# Reading an antibody interface on 3-hydroxyanthranilate 3,4-dioxygenase, one mutation at a time

The target is 3-hydroxyanthranilate 3,4-dioxygenase, an enzyme of tryptophan breakdown; the chain shown may be one domain of it. The binder is an antibody Fv, a heavy and a light variable domain. All structures and outcomes here are computed, from predicted models judged at the binding interface, and none is measured.

Target sequence: MRELKPFNFREWIDQHRHLLKPPVCNKQVFEDTEFIIMVVGGPNRRKDYHYDEGEEFFYQIEGDMVLKIMEDGKPKDIRIREGDIFLLPPRIPHSPQRFADTVGLVIERKRRPSEKDGLLWYCDNCSNLLYEEYFQLENIEKDLPPVFERFYSSKENRTCKKCGTVMEVP

Starting design: VH: EVQLLESGGGLVQPGGSLRLSCAASGFELEGNRLSWVRQAPGKGLEWVSAIRGSDDETYYADSVKGRFTISRDNSKNTLYLQMNSLRAEDTAVYYCAKFTLTGHYWGQGTLVTVSS VL: DIQMTQSPSSLSASVGDRVTITCRASQSIGNDLNWYQQKPGKAPKLLIYAASRLQSGVPSRFSGSGSGTDFTLTISSLQPEDFATYYCQQIDLTGRTTFGQGTKVEIK

The two are predicted to dock like this:
């Protein structure tokens, strides 16, 4: 049950820093809410892009991050510096690149029952789409790993149909 | 545990050059803002330079601008300060530092003496 | 650049005394102010961040207050290990920072 009592965010971050590192890397500030408010650390360097039907808000509290997006078939890096805010519009594939010992704030909204999240991979050489899969996101720990397994276990999926480059398994 | 270790200090003549190094362990420099701070003997702390985390944008105190260059090598997890056209007033203990929202990390410092 | 002015530049006090050190910024800095303790031959140690928040492991006799341009560090009952030099530091997110000139606290 959530208390109706404000608390100091900087102190809260300090108390939870151990969760802002591998293996966990994030912590929700409030549980079971319409706004999903997370504090996120690193390192986290991923090749997958995430897609959702809502907006995502970013604020870098300590250190920088790079948000890779796919815009009109072309990759673009959006640098979000310490102190910056950024609002990502809906339905833009994005891949957060986070450095060790950094602290970010991410705000999303609770998914509606009809909405699906997506995971996508693009060719490292020519940016051609390699694979995409959509699913109802209810639990990140349970819902994401099977998708990663389906992509990375298939050399056919990892092989670019346009240029032939094969993405390596991490 | 985070550790910062400065090296490269020493005695140098006015007009000379020196490069300081700061080796980091227990955290990665990439993505993190880093600073050099100096302290002349018997004097207070003076900020010298900083480098941004992700794009190597650099900042300098007016007293060193044009003479000092901050840089880093992420593959070696090491921060550098190239000091050129050194003057007697540059004599100080030089610290590398990382300042966070709720904390700080300082090295132990390395002494630079500029004297004839 | 923002100028940070500490007062006093030095003071003498006895064990058990209440000590107050002030820091004034040349323009408003909100609560973006840290306090450090430094002993001879050592790197500075953070005591207070965000003007009033106590760093982990720092004794509760240290406290900070203020916002905007006027800030205060208080040691409620001075201990032998508290004889040191204290610095305020203005932090901004662009990468620049400014320190006050320091306040030396000596045993009387």
């Amino acid at each position: 049950m959530r208390e109706l009592k404000p608390f100091n965010f900087r102190e809260w971050i300090d108390q939870h820093r151990h969760l802002l590192k591998p293996p966990v890397c994030n912590k929700q500030v409030f549980e079971d809410t319409e706004f999903i408010i997370m504090v996120v650390g690193g390192p986290n360097r991923r090749k997958d892009y995430h897609y959702d039907e809502g907006e995502e808000f970013f604020y870098q509290i300590e250190g920088d991050m790079v948000l890779k997006i796919m815009e009109d078939g072309k990759p673009k890096d959006i640098r979000i510096r310490e102190g910056d805010i950024f609002l990502l519009p809906p339905r833009i594939p994005h891949s957060p690149q986070r450095f060790a010992d950094t602290v970010g704030l991410v705000i999303e909204r609770k998914r509606r029952p009809s909405e699906k999240d997506g995971l996508l991979w693009y060719c490292d050489n020519c940016s051609n789409l390699l694979y995409e899969e959509y699913f109802q996101l209810e639990n990140i720990e349970k819902d994401l790993p099977p998708v990663f397994e389906r992509f990375y276990s298939s050399k056919e999926n990892r092989t670019c149909k346009k240029c032939g480059t094969v993405m390596e398994v991490p | 545990e985070v550790q910062l270790l400065e090296s490269g200090g020493g005695l140098v003549q006015p007009g000379g050059s020196l490069r300081l190094s700061c080796a980091a362990s227990g955290f990665e420099l990439e993505g993190n803002r880093l600073s050099w701070v100096r302290q002349a003997p018997g004097k207070g702390l003076e900020w010298v330079s900083a480098i941004r985390g992700s794009d190597d944008e650099t900042y300098y105190a007016d007293s060193v601008k044009g003479r000092f260059t901050i840089s880093r090598d992420n593959s070696k997890n090491t921060l550098y300060l190239q000091m050129n056209s050194l003057r007697a007033e540059d004599t100080a203990v030089y610290y590398c530092a990382k300042f966070t929202l709720t904390g700080h990390y300082w090295g132990q410092g390395t002494l630079v003496t500029v004297s004839s | 650049d923002i100028q940070m002015t500490q007062s006093p530049s030095s003071l003498s006090a006895s064990v058990g005394d209440r000590v107050t050190i002030t820091c004034r910024a040349s323009q408003s800095i909100g609560n973006d102010l840290n306090w450090y303790q430094q002993k001879p031959g050592k790197a500075p140690k953070l005591l207070i961040y965000a003007a009033s928040r106590l760093q982990s492991g720092v004794p509760s006799r240290f406290s900070g207050s203020g916002s905007g341009t006027d800030f205060t560090l208080t040691i409620s009952s001075l201990q032998p290990e508290d004889f040191a030099t204290y610095y305020c530091q203005q932090i901004d997110l662009t990468g620049r920072t400014t320190f006050g000139q320091g306040t030396k606290v000596e045993i009387k």

Residues are numbered sequentially along each chain. The prefixes H: and L: mark the binder's heavy and light chains; target residues are called target residues.

In the starting model, the heavy chain does most of the work. H:Arg33 forms a salt bridge with target Glu82, while H:Asp55 and H:Glu57 pair with target Arg81. H:Ser54 hydrogen-bonds to target Asp64 and Arg79. In the third heavy loop, H:Leu101 packs on target Arg10, Ile61 and Glu62, and H:Thr102 hydrogen-bonds to target Asp14 and Arg17. The light chain sits at the edge, where L:Asp32 pairs with target Arg10 and L:Arg53 with target Glu11.

Each mutant below is compared with the template, meaning the best design so far. The starting design is the first template.

## Trial 1: H:S54W with H:T102R

What happens when a small serine in the second heavy loop becomes a bulky tryptophan, and a threonine in the third becomes a charged arginine?

Prediction: this mutant is expected to hurt binding badly, and the template stays. H:Ser54 had hydrogen bonds to target Asp64 and Arg79, and H:Thr102 had them to target Asp14 and Arg17. Neither replacement is placed with any confidence. One likely problem is that H:T102R brings positive charge towards target Arg10 and Arg17, but the pair cannot be untangled.

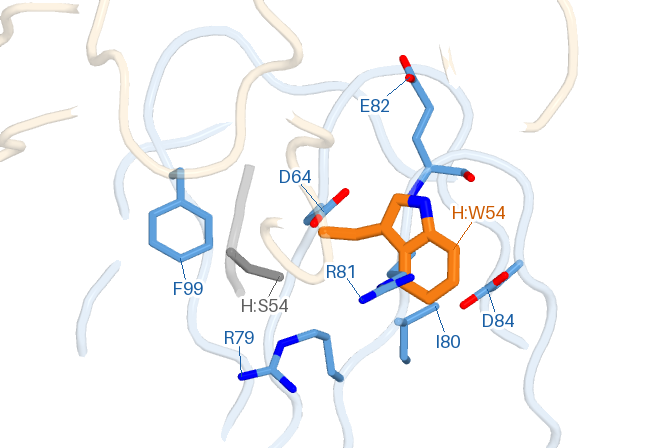
Close-up of H:S54W laid onto the earlier design's pose, near target Asp64, Arg79 and Phe99, with the old side chain gray, the new one orange and the target's residues blue. These views use one predicted model apiece and draw its polar contacts as dashes; only those that persist from model to model count as bonds in the text.

## Trial 2: H:D55Y with H:K98D

Can the second heavy loop trade an acid for an aromatic ring while the third trades a base for an acid?

Prediction: the double mutant is far inferior by the score, so the template is unchanged. H:Asp55 paired with target Arg81 but also lay near the like-charged target Asp64. H:Lys98 hydrogen-bonded to the backbone of target Asp101. The model is unsure where both new side chains go. H:K98D probably sets a negative charge near acidic target Asp101, though the share of each mutation is unknown.

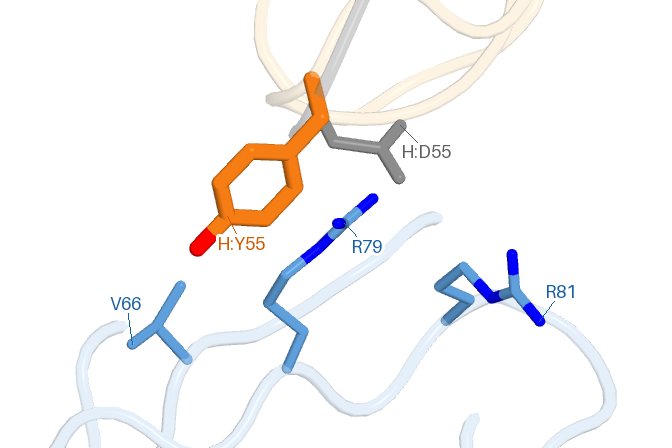
Close-up of H:D55Y, with target Val66, Arg79 and Arg81.

## Trial 3: L:R53T with L:L93N

On the light chain, does it matter if a long, charged arginine becomes a short threonine and a leucine becomes a polar asparagine?

Prediction: little change is expected, and the template is kept. L:Arg53 packed on target Asn8 and paired with target Glu11; L:Thr53 only packs on target Glu11. Position 93 makes slight contact before and after. L:Tyr49 now packs on target Arg10, which may offset the lost charge pair.

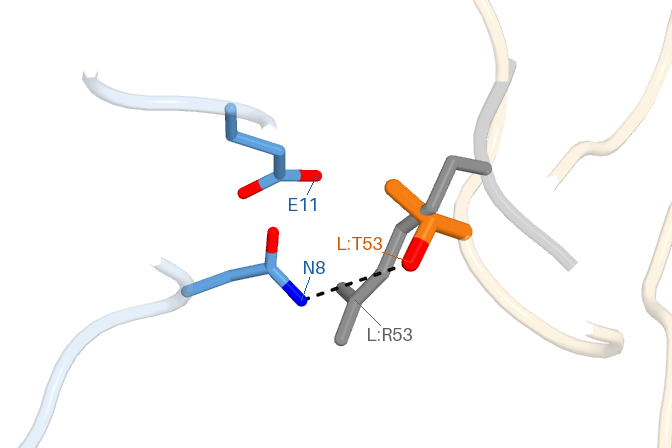
Close-up of L:R53T beside target Asn8 and Glu11.

## Trial 4: H:N32H

What does a histidine do in the first heavy loop in place of asparagine?

Prediction: the mutation is expected to enhance affinity, and this mutant becomes the template. H:His32 keeps the hydrogen bond to the backbone of target Ala100 and adds packing on target Asp101 and Thr102. The larger aromatic ring plausibly covers more of the target. The gain comes despite losses elsewhere: L:Asp32 no longer pairs with target Arg10, L:Ala50 no longer packs on it, and H:Leu101 gives up a backbone hydrogen bond to target Glu62.

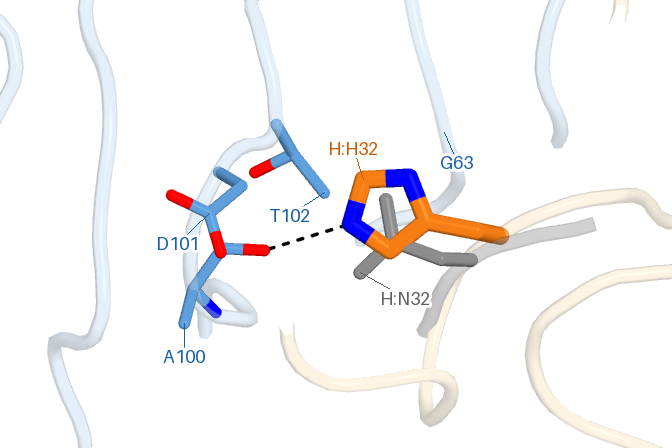
Close-up of H:N32H, with target Gly63, Ala100, Asp101 and Thr102.

## Trial 5: H:F27W with L:Y49N

Would a larger aromatic ring in the first heavy loop, together with a smaller polar residue in the light-chain framework, shift the balance?

Prediction: the mutant scores about level with the template, which stays in place. H:Phe27 and H:Trp27 both graze target Asp101. L:Tyr49 packed on target Arg10, whereas L:Asn49 scarcely reaches it. L:Arg53 moves its packing from target Asn8 to target Arg10, perhaps making up for the missing ring.

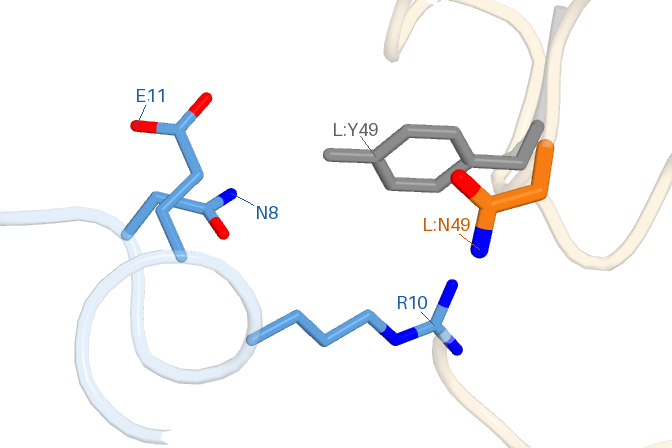
Close-up of L:Y49N, with target Asn8, Arg10 and Glu11.

## Trial 6: H:G31N

Can a glycine in the first heavy loop take on a side chain, here asparagine?

Prediction: this single mutation is expected to reduce affinity sharply, and the template holds. H:Gly31 joined target Asp64 through a hydrogen bond between the two backbones. With asparagine there, the model offers no reliable placement. The added side chain probably crowds a spot where the backbone comes close to the target.

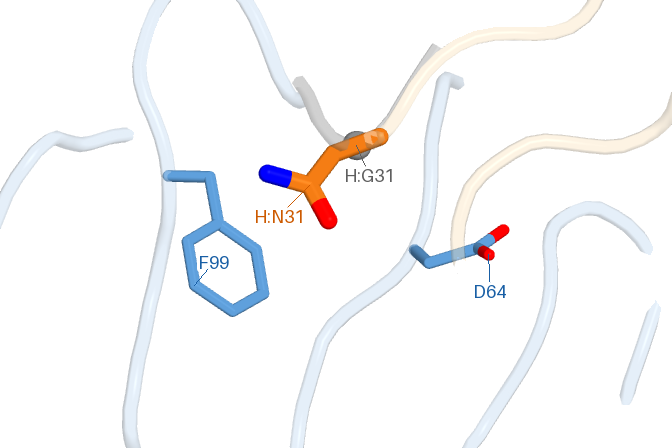
Close-up of H:G31N, with target Asp64 and Phe99.

## Trial 7: H:Y59W with L:Y49H

Two tyrosines change here, one to tryptophan in the second heavy loop and one to histidine in the light-chain framework. Is either ring better than the original?

Prediction: the pair is inferior by the score, and the template remains. H:Tyr59 had only a light touch on target Arg81, and H:Trp59 has no lasting contact. L:His49 mostly loses the packing that L:Tyr49 had on target Arg10. H:Leu101 regains its backbone hydrogen bond to target Glu62, yet the result is still worse. Reduced aromatic contact may contribute, but these small shifts do not fully explain the drop.

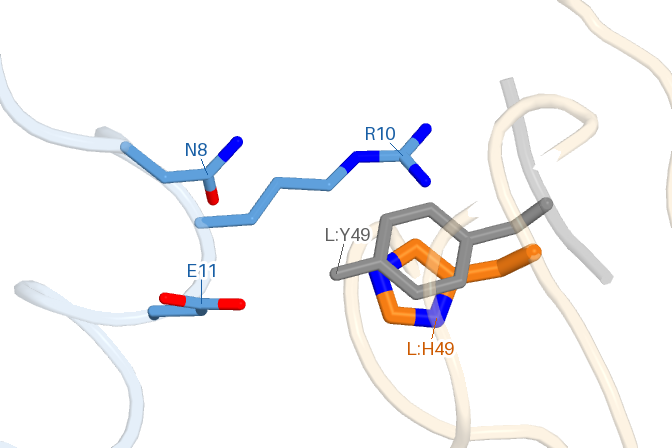
Close-up of L:Y49H, with target Asn8, Arg10 and Glu11.

## Trial 8: H:G103R with L:R53T

What if an arginine is added to the third heavy loop as another is removed from the light chain?

Prediction: hardly any difference is expected, so the template carries on. H:Gly103 had no lasting contact. H:Arg103 pairs with target Asp14 but also comes near target Arg17, so attraction and repulsion may roughly cancel. L:Thr53 packs on target Glu11 where L:Arg53 packed on target Asn8, and L:Ala50 now packs on target Arg10.

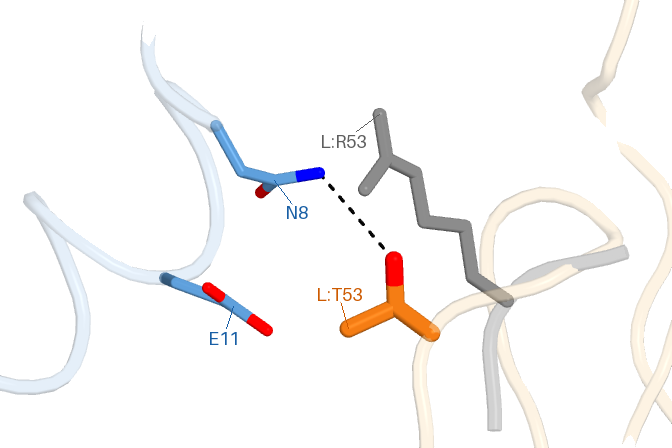
Close-up of L:R53T in this mutant, with target Asn8 and Glu11.

## Trial 9: H:G31K with H:D55Q

How does the heavy chain cope with a long, positive side chain at position 31 and a neutral glutamine at position 55?

Prediction: the two together are expected to hurt severely, and the template is not replaced. H:Gly31 had its backbone link to target Asp64, and H:Asp55 paired with target Arg79 and Arg81. Neither new residue has a trustworthy position. As with asparagine, bulk at position 31 is a reasonable suspect, although H:D55Q is not tested alone.

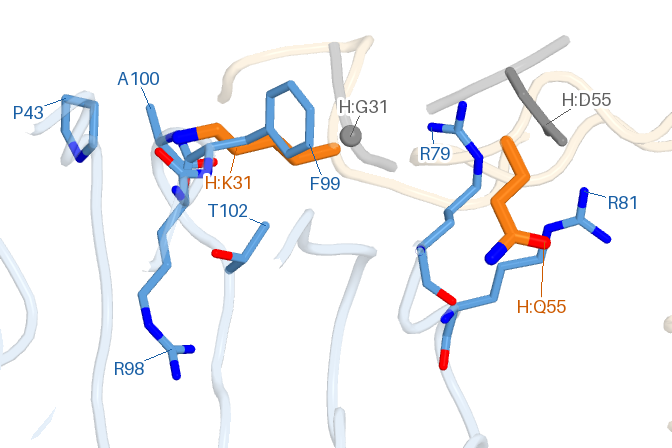
Close-up of H:G31K and H:D55Q laid onto the earlier design's pose, with target residues including Arg79, Arg81 and Phe99.

## Trial 10: H:T100K with L:R53T

Does a lysine in the third heavy loop find a partner, with threonine again at light-chain position 53?

Prediction: the mutant is expected to reduce affinity, and the template stays. Both H:Thr100 and H:Lys100 pack on target Glu62, but the lysine also lies near target Arg17, where like charges probably repel. L:Thr53 packs on target Glu11 instead of target Asn8. New contacts, L:Tyr49 hydrogen-bonding to target Asp14 and L:Ala50 packing on target Arg10, do not rescue the score. L:R53T accompanied two roughly neutral results, so suspicion leans towards H:T100K without proving it.

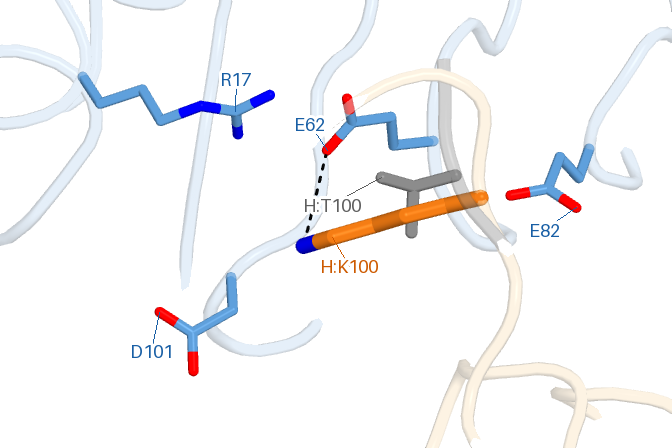
Close-up of H:T100K, with target Arg17, Glu62, Glu82 and Asp101.

## Trial 11: H:T100G with L:D32E

Now position 100 loses its side chain altogether, while a light-chain aspartate grows into the longer glutamate. Where does that leave the interface?

Prediction: this mutant is superior by the score and becomes the new template. H:Gly100 only brushes target Glu62, where H:Thr100 packed on it. L:Asp32 had no lasting contact in the template, but L:Glu32 pairs with target Arg10, perhaps because its side chain is longer. H:Lys98 also gains a salt bridge with target Glu62, H:Tyr59 a hydrogen bond to target Arg81, and H:Leu101 packing on target Ile13. In exchange, H:Leu101 stops packing on target Glu62 and H:Thr102 loses its hydrogen bond to target Arg17. The credit cannot be divided between the mutations.

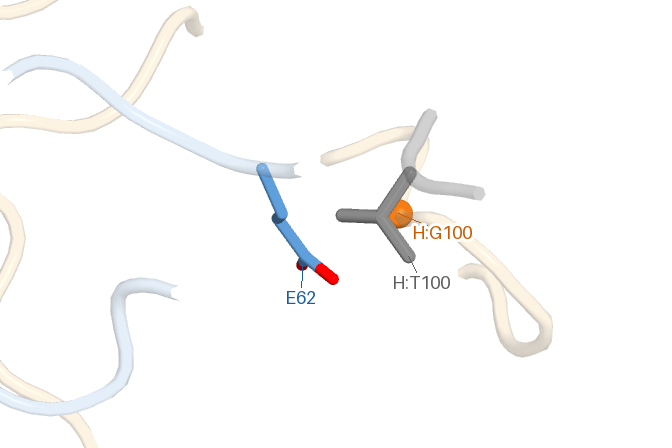
Close-up of H:T100G, with target Glu62.

## Trial 12: H:T102S

Threonine and serine differ by one methyl group. Is that enough to matter in the third heavy loop?

Prediction: yes, the mutation is expected to hurt, and the template is retained. H:Thr102 packed on target Arg10 and hydrogen-bonded to target Asp14. H:Ser102 turns to target Glu62 instead, bonding through both backbone and side chain. H:Leu101 resumes packing on target Glu62, but L:Glu32 loses its salt bridge with target Arg10. The missing methyl group may weaken the packing that held this arrangement.

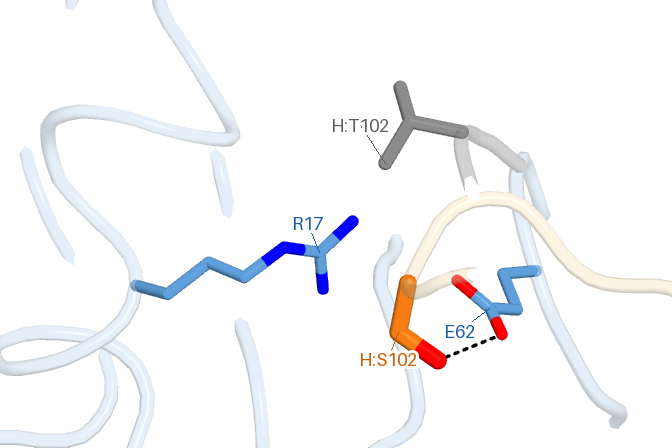
Close-up of H:T102S, with the old binder laid onto the new pose and target Arg17 and Glu62 drawn.

## Trial 13: L:Y49R

What follows if the light-chain framework tyrosine becomes arginine, with nothing else altered?

Prediction: the mutant is far inferior by the score, leaving the template as it was. L:Tyr49 packed on target Arg10; L:Arg49 places a second positive charge beside it, and repulsion is the likely reason. H:Thr102 gains a hydrogen bond to target Arg17, while H:Tyr59 loses its own to target Arg81.

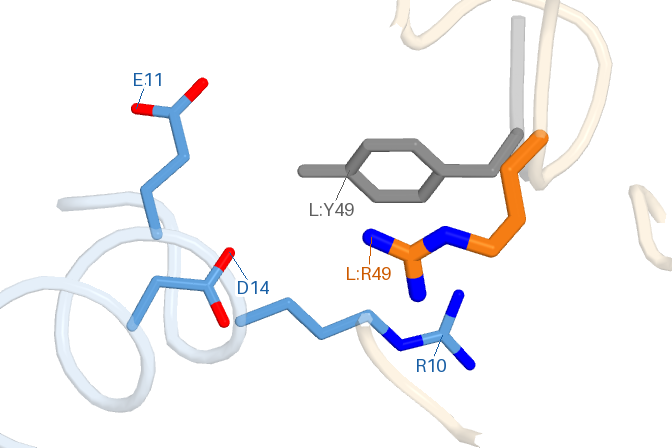
Close-up of L:Y49R, with target Arg10, Glu11 and Asp14.

## Trial 14: H:D55G

Position 55 is tested alone this time. Can the second heavy loop do without the aspartate side chain?

Prediction: removing it is expected to help, and this mutant is the new template. H:Asp55 paired with target Arg81 and packed on target Arg79, yet sat close to like-charged target Asp64. H:Gly55 has no lasting contact. H:Ser54 also loses its contacts with target Asp64 and its backbone hydrogen bond to target Arg79, while H:Thr102 gains packing on target Asp14. Relief from repulsion at target Asp64 is one possible reason, but the contacts alone do not account for the improvement.

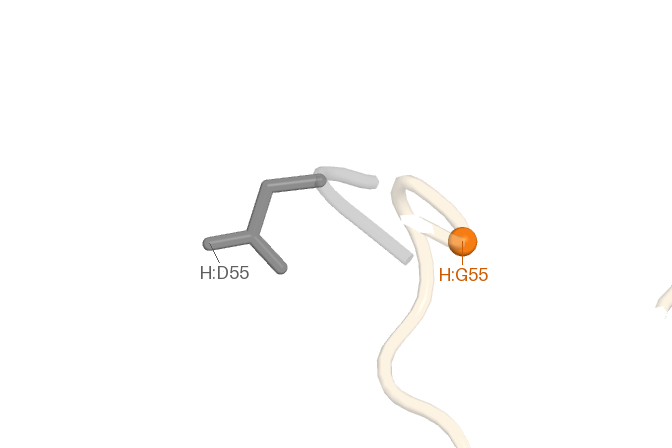
Close-up of H:D55G, with the old binder laid onto the new pose and no target residue close enough to be drawn.

## Trial 15: H:E28I with H:L101E

Here an acid becomes greasy in the first heavy loop, and a greasy residue becomes acidic in the third. How does the interface respond?

Prediction: a large loss is expected, and the template stands. H:Glu28 packed on target Ala100. H:Leu101 packed on target Arg10, Ile13, Ile61 and Glu62, with a backbone hydrogen bond to target Glu62. Neither new side chain settles in a dependable position. H:L101E probably puts charge against the nonpolar isoleucines and near another acid, but H:E28I may share the blame.

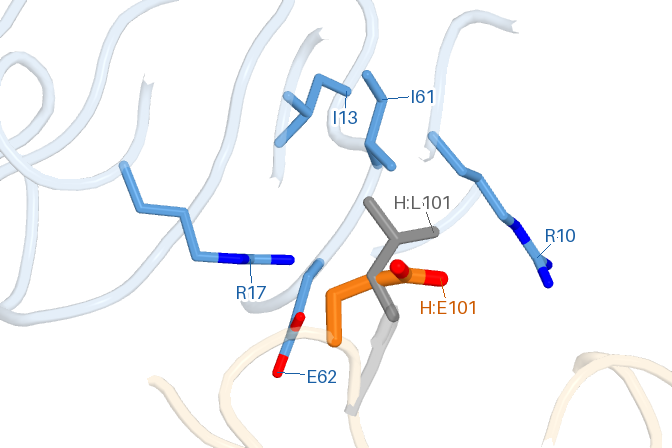
Close-up of H:L101E, with target residues including Arg10, Ile13, Ile61 and Glu62.

## Trial 16: H:G53Y

Would a tyrosine in place of glycine give the second heavy loop a better grip?

Prediction: the mutation is expected to reduce affinity greatly, so the template does not change. That is striking, because H:Tyr53 packs on target Asp64, Arg79 and Phe99, where H:Gly53 made only faint contact. L:Arg53 also gains packing on target Glu11, while H:Ser54 loses its packing on target Arg79. The contacts do not explain the size of the loss; crowding by the large ring is a possibility.

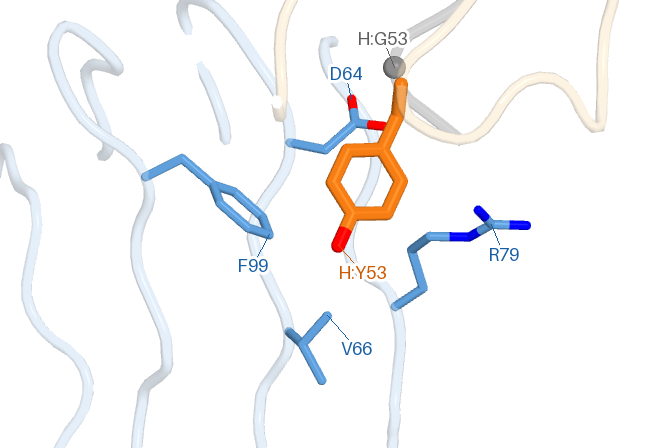
Close-up of H:G53Y, with target Asp64, Val66, Arg79 and Phe99.

## Trial 17: H:R33W

Can a large aromatic side chain stand in for an arginine in the first heavy loop?

Prediction: the mutant is much inferior by the score, and the template is kept. H:Arg33 formed a salt bridge with target Glu82. H:Trp33 cannot be positioned confidently, and being neutral it cannot restore that charge pair, which is the probable cause.

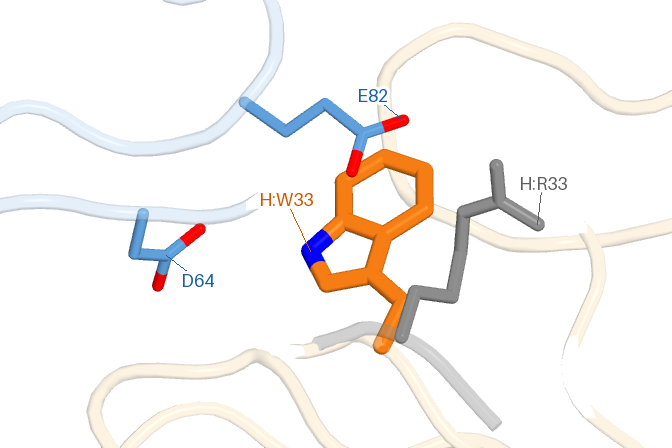
Close-up of H:R33W, with target Asp64 and Glu82.

## The final design and what this target wants

The best design is the mutant from trial 14. It carries H:N32H, H:T100G, L:D32E and H:D55G, and is predicted to be far better than the starting design.

Final design: VH: EVQLLESGGGLVQPGGSLRLSCAASGFELEGHRLSWVRQAPGKGLEWVSAIRGSGDETYYADSVKGRFTISRDNSKNTLYLQMNSLRAEDTAVYYCAKFGLTGHYWGQGTLVTVSS VL: DIQMTQSPSSLSASVGDRVTITCRASQSIGNELNWYQQKPGKAPKLLIYAASRLQSGVPSRFSGSGSGTDFTLTISSLQPEDFATYYCQQIDLTGRTTFGQGTKVEIK

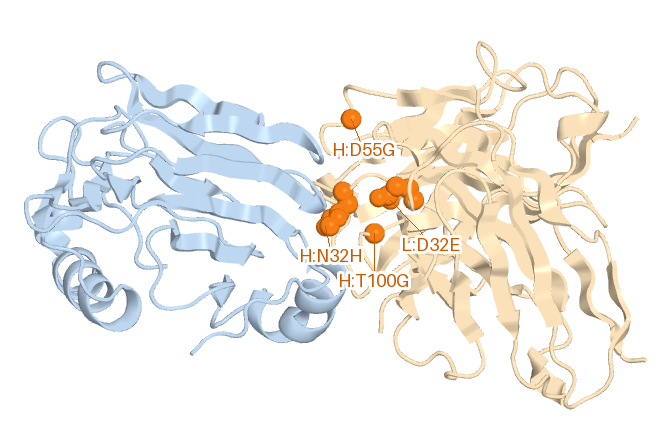
The whole final complex, with the target pale blue, the binder pale orange and the side chains that differ from the start shown as orange spheres.

The predictions favor a binder that matches this target's charges. At H:33 they favor a positive side chain facing target Glu82; tryptophan there is costly. Target Arg10 suits an acid at L:32 and an aromatic ring at L:49. Arginine at L:49 is strongly disfavored, while asparagine and histidine were tried only alongside other mutations.

The third heavy loop appears to need a nonpolar leucine at H:101, against target Ile13 and Ile61, although its one replacement came with a second change. Threonine is preferred to serine at H:102. Lysine at H:98 pairs with target Glu62 in the final model, and the mutant that reversed its charge did badly, again with a partner mutation. At H:100, glycine appears in an improved mutant and lysine in a worse one, so extra positive charge near target Arg17 looks unwise but is not singled out.

In the first heavy loop, histidine at H:32 is favored for combining a hydrogen bond with packing. Glycine looks important at H:31 and H:53, where added side chains are expected to hurt. Glycine is also favored over aspartate at H:55, a reminder that a visible salt bridge need not be worth keeping. L:53 seems more forgiving, since threonine there twice accompanied little change.

Above all, the predictions advise against placing like charges together, or adding bulk where the loops lie close to the target. More contacts do not always mean a better predicted binder.